User: The target is hemerythrin: MDFIVWNDTYSLNVANINEQHKELFELINNFYRGVDKSINKKTLSKVLAEFLNYTKYHFSTEETFLHKHDYPYYEEHKLVHDKFIMEIVDFQKAFNNDDIQPTIELLKFIKNWLISHIFIMDKQYSTYFQENDMIPG
The starting nanobody, numbered sequentially along its chain: EVQLQESGGGLVQAGGSLRLSCAASGRTDNISSMGWFRQAPGKEREFVAEIRWFTGGTYYADSVKGRFTISRDNAKNTVYLQMNSLKPEDTAVYYCAATDINSGRPDYWGQGTQVTVSS

Co-folded model of the target and the binder:
Amino acid sequence: MDFIVWNDTYSLNVANINEQHKELFELINNFYRGVDKSINKKTLSKVLAEFLNYTKYHFSTEETFLHKHDYPYYEEHKLVHDKFIMEIVDFQKAFNNDDIQPTIELLKFIKNWLISHIFIMDKQYSTYFQENDMIPG
Amino acid sequence: EVQLQESGGGLVQAGGSLRLSCAASGRTDNISSMGWFRQAPGKEREFVAEIRWFTGGTYYADSVKGRFTISRDNAKNTVYLQMNSLKPEDTAVYYCAATDINSGRPDYWGQGTQVTVSS
């Protein structure tokens, strides 16, 4: 059973963003399984790096779109993205340095962060564009 | 709703040390970070230090790096600011702040605690 499961309640009116969110769910599930099964550090470090790199790509996609369309809360949205990236980058650095180990609690935090972010902040911009008859993309 | 309660402020001689505490209560489930800001007389409130709630990452203003240390006690939902090598310029009201995971800026503030550093 997957740690995080996508369903249509996560869907936005932006197809490519929806596909990127689904990919994030899969990457989180891979990270969770790696931690849960206690896979070796080299493999787990690669899984974390893949998650982080895709997250950066996804945030850049959203930020470029929001900025291009003059979304009123672009700066707030980007700030939340930047803080999450900084936190995971700092964790990755400490993990690679053998100072810390990923835990199930970290995975629960990442899952809760993403779900809340989609339902609160991403839904906010999706609603904004629908109300202004804009096609995100 | 999150409530923040600071303690540990006071009067201290230059070169001395002081430890501030901030206890968080209420609905803390979605707090992503906690930290400290300060406001000196006649100045705008400025960032001092922040700790990320789940990873433990710490961040400092340049003016306090190497002298101040932020830490936390997960069991008590409490954040500490250890202030060493205090200078008169550190005199300010220190505010505890907490940031929701959906926000890039502090959402909750304490009442503040006065720190006075005498020369």
């Amino acid at each position: 059973m997957d740690f995080i499961v996508w369903n249509d309640t996560y869907s936005l009116n932006v197809a490519n963003i929806n596909e990127q969110h689904k990919e994030l769910f899969e990457l989180i599930n891979n990270f969770y399984r790696g931690v849960d099964k206690s896979i070796n550090k080299k493999t787990l470090s690669k899984v974390l790096a893949e998650f982080l790199n895709y997250t950066k790509y996804h945030f850049s996609t959203e930020e470029t779109f929001l900025h291009k369309h003059d979304y009123p809360y672009y700066e707030e949205h980007k700030l939340v993205h930047d803080k999450f990236i900084m936190e995971i980058v700092d964790f990755q650095k400490a993990f690679n340095n053998d100072d810390i180990q990923p835990t199930i609690e970290l995975l629960k935090f990442i899952k809760n962060w993403l779900i809340s972010h989609i339902f609160i902040m991403d839904k906010q911009y999706s609603t904004y564009f629908q109300e202004n008859d804009m096609i995100p993309g | 709703e999150v409530q923040l309660q600071e303690s540990g402020g006071g009067l201290v001689q230059a070169g001395g040390s002081l430890r501030l505490s901030c206890a968080a209560s209420g609905r803390t489930d979605n707090i992503s970070s906690m930290g400290w800001f300060r406001q000196a007389p006649g100045k705008e409130r400025e960032f001092v230090a922040e700790i990320r709630w789940f990873t433990g990452g710490t961040y400092y203003a340049d003016s306090v790096k190497g002298r101040f240390t932020i830490s936390r006690d997960n069991a008590k939902n409490t954040v500490y600011l250890q202030m060493n090598s205090l200078k008169p310029e550190d005199t300010a009201v220190y505010y505890c702040a907490a940031t929701d995971i959906n926000s890039g800026r502090p959402d909750y503030w304490g009442q503040g605690t006065q720190v006075t550093v005498s020369s």

All structures and binding outcomes here are computed predictions, not measurements. What does Glu50Ser + Phe54Ile + Arg105Lys do to the nanobody?

Reply: It ranks worse than the start, which remains the reference. Originally, CDR2's Glu50 forms a salt bridge with target Lys83, while Phe54 and CDR3's Arg105 rest on target Phe109 and Leu79, respectively. The variant has no reliable pose, and no single substitution can be blamed.

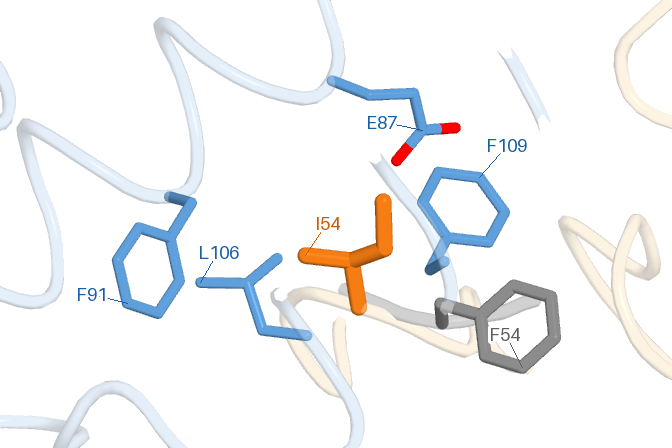
Phe54Ile, with the old side chain gray, the new one orange, and target Glu87, Phe91, Leu106 and Phe109 blue. Throughout, dashed lines are the polar contacts of just the one model drawn; the description keeps to bonds found in a majority of the models.

User: What about Gly57Lys?

Reply: The predicted effect is negative. This CDR2 glycine has no consistent target contact, and the variant cannot be confidently placed, so contacts leave the result unexplained.

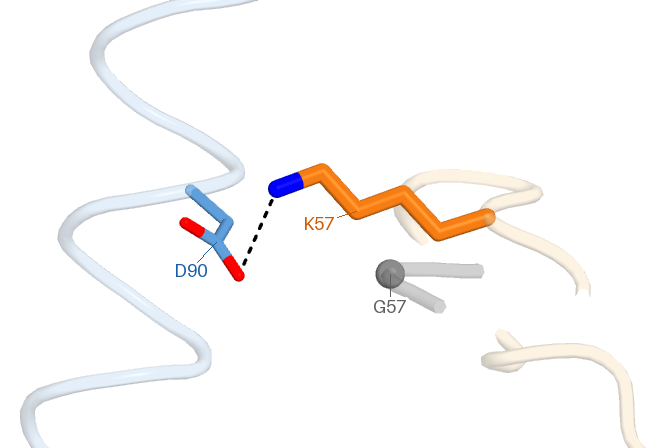
Gly57Lys beside target Asp90.

User: And Gly104Glu in CDR3?

Reply: It comes out behind in the prediction. Glycine grazes target Leu79, Val80 and Lys83. Glutamate's placement is uncertain, but its charge may suit the two hydrophobic neighbours poorly.

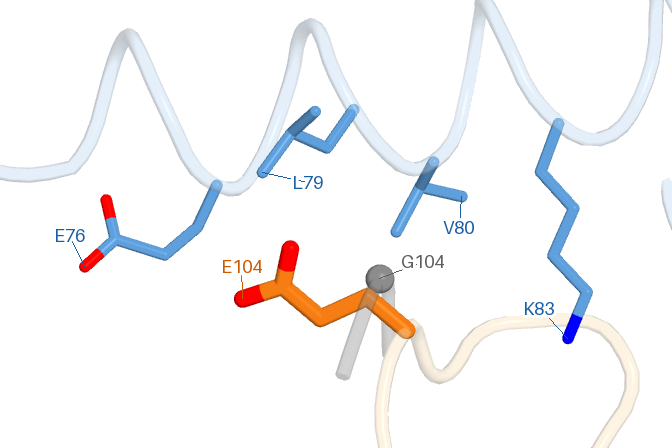
Gly104Glu with target Glu76, Leu79, Val80 and Lys83.

User: How does Phe54Tyr + Thr99Ser + Ile101Phe fare?

Reply: This is a poorer predicted binder. In the reference, Phe54 meets target Phe109, and in CDR3, Thr99 brushes target Lys83 while Ile101 lies against target Trp113 and Ser116. The larger side chains might not fit, but no dependable pose shows this.

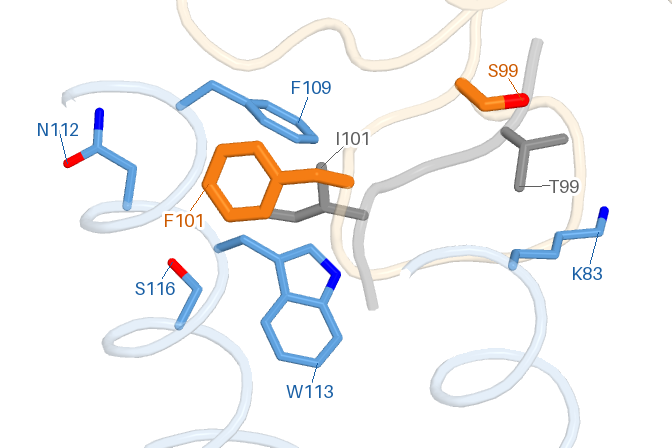
Ile101Phe and Thr99Ser with target Lys83, Phe109, Trp113 and Ser116.

User: What happens with Thr55Ala?

Reply: Binding is less likely, by the model. CDR2's Thr55 hydrogen-bonds to target Glu87 through both side chain and backbone, and sits against target Phe91. The variant's pose is unresolved; losing the hydroxyl and some bulk plausibly costs it.

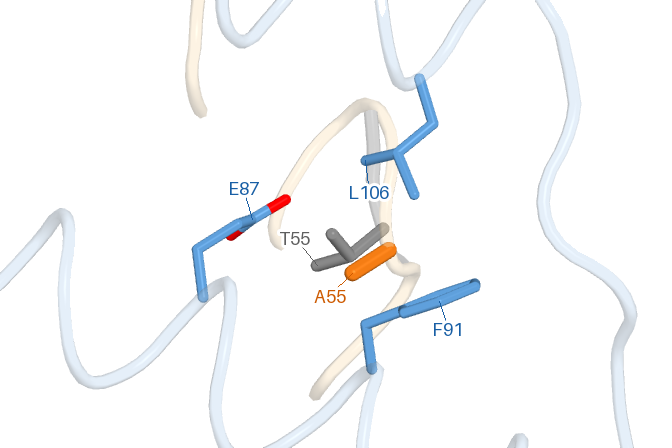
Thr55Ala near target Glu87, Phe91 and Leu106.

User: And Arg52Asp + Tyr59Trp + Ser103Asn?

Reply: It ranks far worse. In the reference's CDR2, Arg52 contacts target Lys83 and Glu87, while Tyr59 leans on target Met86 and hydrogen-bonds to Asp90. CDR3's Ser103 skims target Val80. The new aspartate may repel Glu87, though three simultaneous changes and no trustworthy pose leave that open.

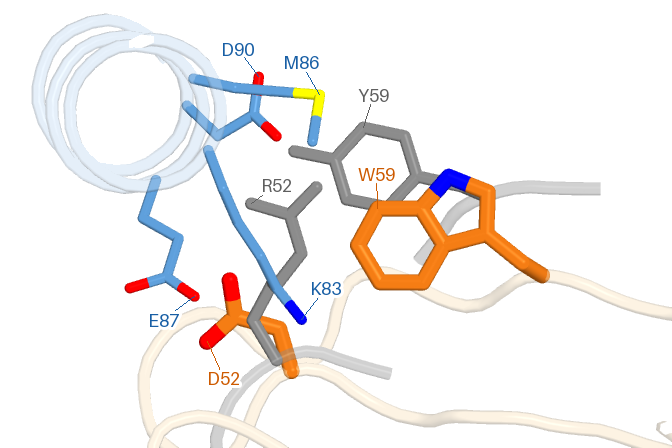
Tyr59Trp and Arg52Asp with target Lys83, Met86, Glu87 and Asp90.

User: What does Arg52Tyr do alone?

Reply: It ranks about the same, so the reference stays. Tyrosine keeps the packing against target Lys83 and Glu87 and adds Met86. It loses arginine's hydrogen bond to the Lys83 backbone but also removes a positive charge beside that lysine, and these effects may cancel.

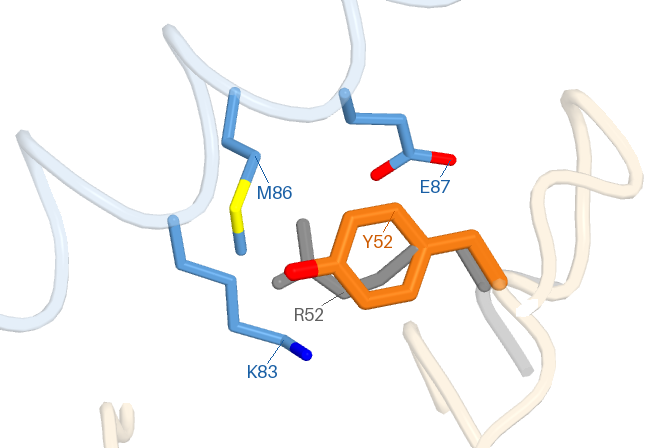
Arg52Tyr against target Lys83, Met86 and Glu87.

User: What about Thr55Phe?

Reply: It is a better predicted binder and becomes the reference. The ring gives up the hydrogen bonds to target Glu87 and spans target Asp90, Phe91 and Ile100. Binder Trp53 gains target Phe109, and binder Phe54 gains target Phe84 and Glu87, although Arg52 stops packing against target Lys83. Broader hydrophobic contact apparently outweighs the lost bonds.

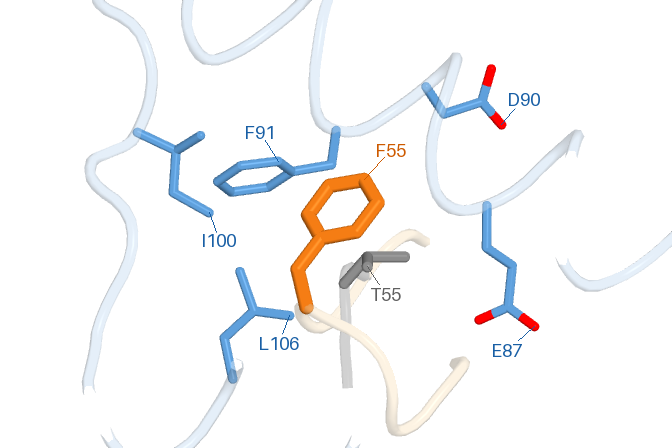
Thr55Phe among target Glu87, Asp90, Phe91 and Ile100.

User: How does a round with Ser33Ala + Phe55Tyr + Gly104Val go?

Reply: It comes out ahead in the prediction, and all three substitutions carry forward. Val104 settles against target Leu79, Val80 and Lys83, where glycine made little contact. Tyr55 keeps phenylalanine's partners, and CDR1's Ala33 loses a faint touch on Lys83. Elsewhere, binder Ser32 gains target Phe109 and the Ser103 backbone bonds to target Lys83, while Ile101 leaves target Ser116. Valine's packing is a plausible contributor, but it is not isolated.

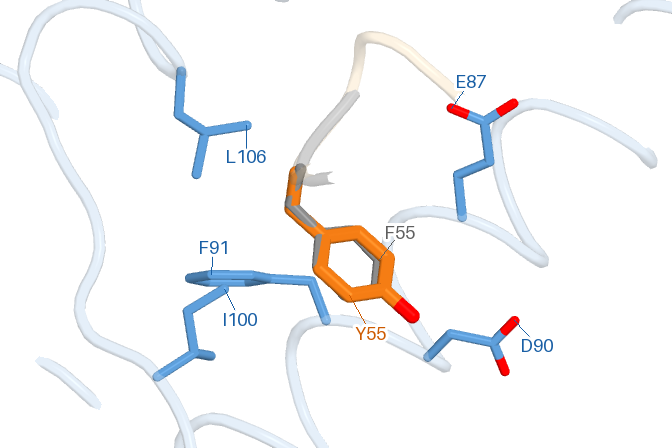
Phe55Tyr with target Asp90, Phe91 and Ile100.

User: And Tyr55Val?

Reply: The predicted effect is strongly negative. Valine still meets target Asp90 and Phe91 but falls short of Ile100. Binder Trp53 loses target Phe109, and Phe54 loses target Phe84 and Glu87. New hydrogen bonds from Ser32 and Asn102 to target Lys83 and His117 do not compensate, suggesting the ring helps seat the whole loop.

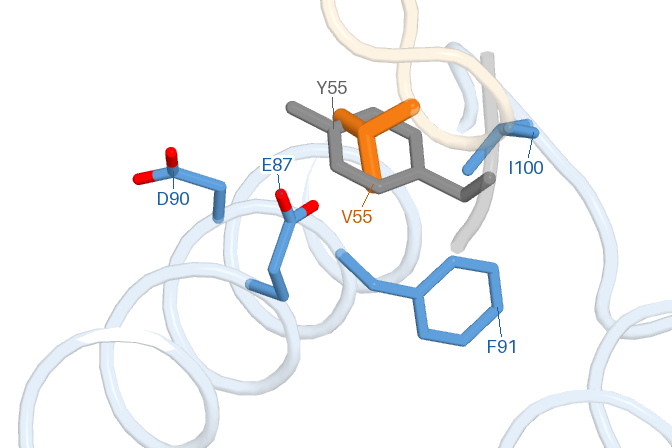
Tyr55Val with target Glu87, Asp90, Phe91 and Ile100.

User: What comes of Asn30Val + Ser32Asn + Arg52Glu?

Reply: The variant is much less likely to bind, by the model. In the reference, CDR1's Asn30 lightly touches target Asn112 and Ser116, Ser32 meets target Phe109, and Arg52 lies along target Glu87. No convincing pose emerges. An acid at 52 may again repel Glu87, but the CDR1 changes could matter too.

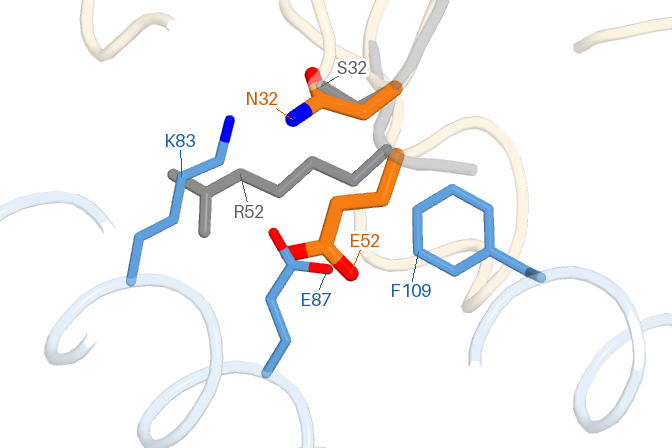
Ser32Asn and Arg52Glu laid onto the reference pose, with target Lys83, Glu87 and Phe109.

User: And Ser32Tyr by itself?

Reply: It falls far behind in the prediction. Serine sits against target Phe109, perhaps with no room for a ring, though the variant cannot be placed reliably enough to tell.

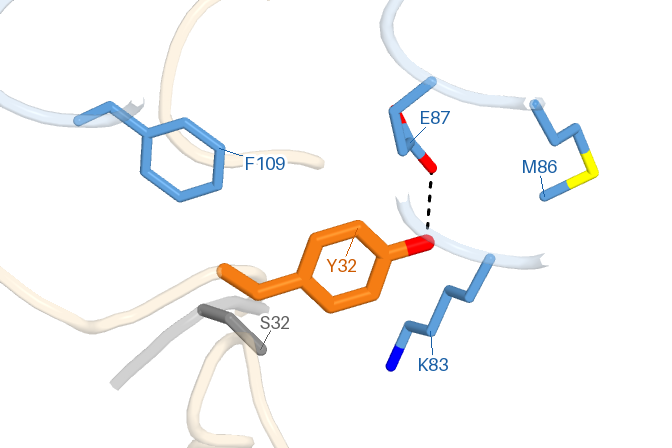
Ser32Tyr near target Lys83, Met86, Glu87 and Phe109.

User: What about Asn102Gln in CDR3?

Reply: It ranks better and becomes the reference. Asparagine hydrogen-bonds to target Ser116 and contacts Ile120 and Met121. Glutamine keeps the Ser116 bond and Met121 contact, shifts its other packing from Ile120 to Ser116 and His117, and adds hydrogen bonds to target His117 and the Trp113 backbone. One extra methylene seems to bring the amide within their reach.

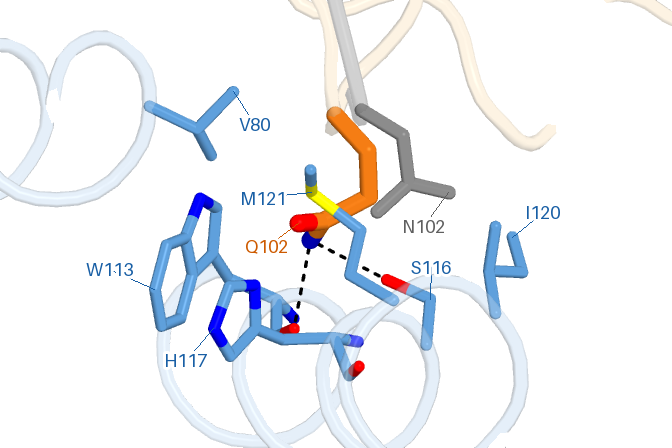
Asn102Gln with target Trp113, Ser116, His117, Ile120 and Met121.

User: How does Tyr55Val do on this reference?

Reply: It is a far poorer predicted binder. Valine contacts target Glu87 instead of Asp90, Phe91 and Ile100. Binder Phe54 loses target Phe91 and Ile110, and Ser32 trades target Phe109 for a hydrogen bond to Lys83. Again the losses spread beyond position 55.

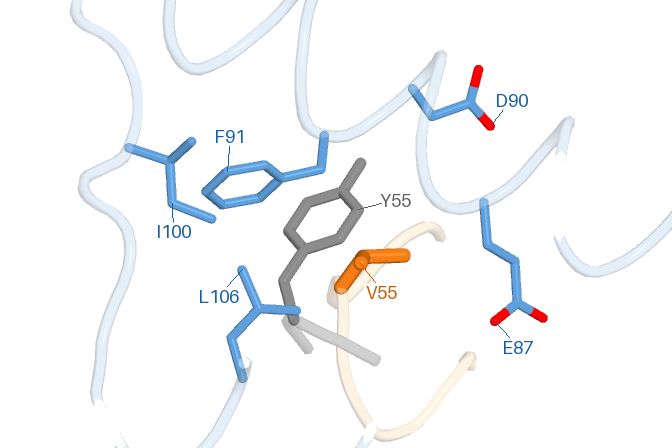
Tyr55Val among target Glu87, Asp90, Phe91, Ile100 and Leu106.

User: And Arg52Lys + Tyr55Asp + Ile101Thr?

Reply: It ranks worse. Lys52, like the reference's arginine, hardly reaches the target. Asp55 only grazes target Phe91 and Ile100, and Thr101 keeps target Phe109 and Trp113 but loses Asn112. Binder Gln102 loses its bond to target Ser116, while Asn30 and Ser32 gain bonds to target Ser116 and Lys83. Lost ring packing probably contributes, though the contacts do not clearly explain why the drop is milder than with valine.

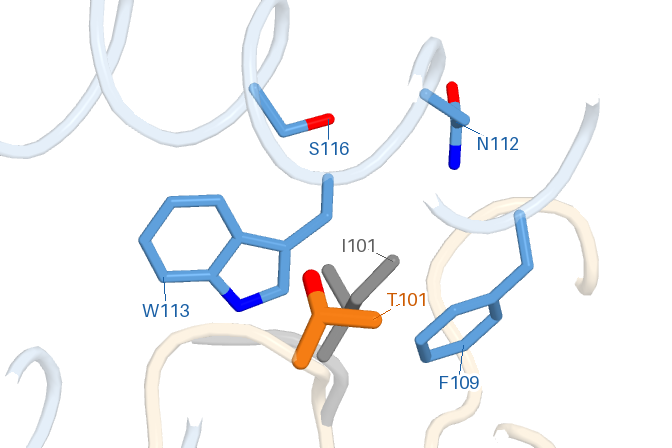
Ile101Thr with target Phe109, Asn112, Trp113 and Ser116.

User: Which design ranks best overall?

Reply: The one carrying Ser33Ala + Thr55Tyr + Asn102Gln + Gly104Val: EVQLQESGGGLVQAGGSLRLSCAASGRTDNISAMGWFRQAPGKEREFVAEIRWFYGGTYYADSVKGRFTISRDNAKNTVYLQMNSLKPEDTAVYYCAATDIQSVRPDYWGQGTQVTVSS

It ranks far better than the start, with moderate confidence in its predicted interface.

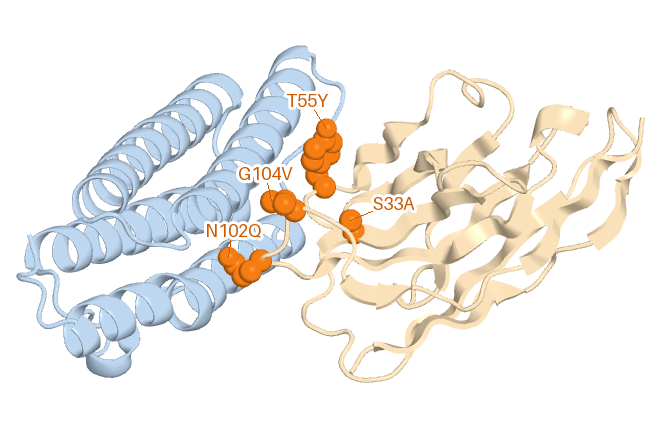
The whole complex, with the target pale blue, the binder pale orange, and side chains that differ from the start as orange spheres.

User: What does this target want from a binder?

Reply: The predictions favor aromatic CDR2 side chains on its mostly helical surface. Binder Trp53 meets target Phe109, and Phe54 nestles among target Phe84, Ile88, Phe91, Leu106, Phe109 and Ile110. Phenylalanine or tyrosine at 55 reaches target Asp90, Phe91 and Ile100.

In CDR3, they favor glutamine at 102, bonding to target Trp113, Ser116 and His117. Ile101 on target Phe109 and Trp113, and Val104 on target Leu79 and Val80, supply aliphatic packing, though their support comes from combined substitutions.

They disfavor alanine or valine at 55, tyrosine at 32, lysine at 57 and glutamate at 104. Acids at 52 or 55 also look risky, but appear only alongside other changes.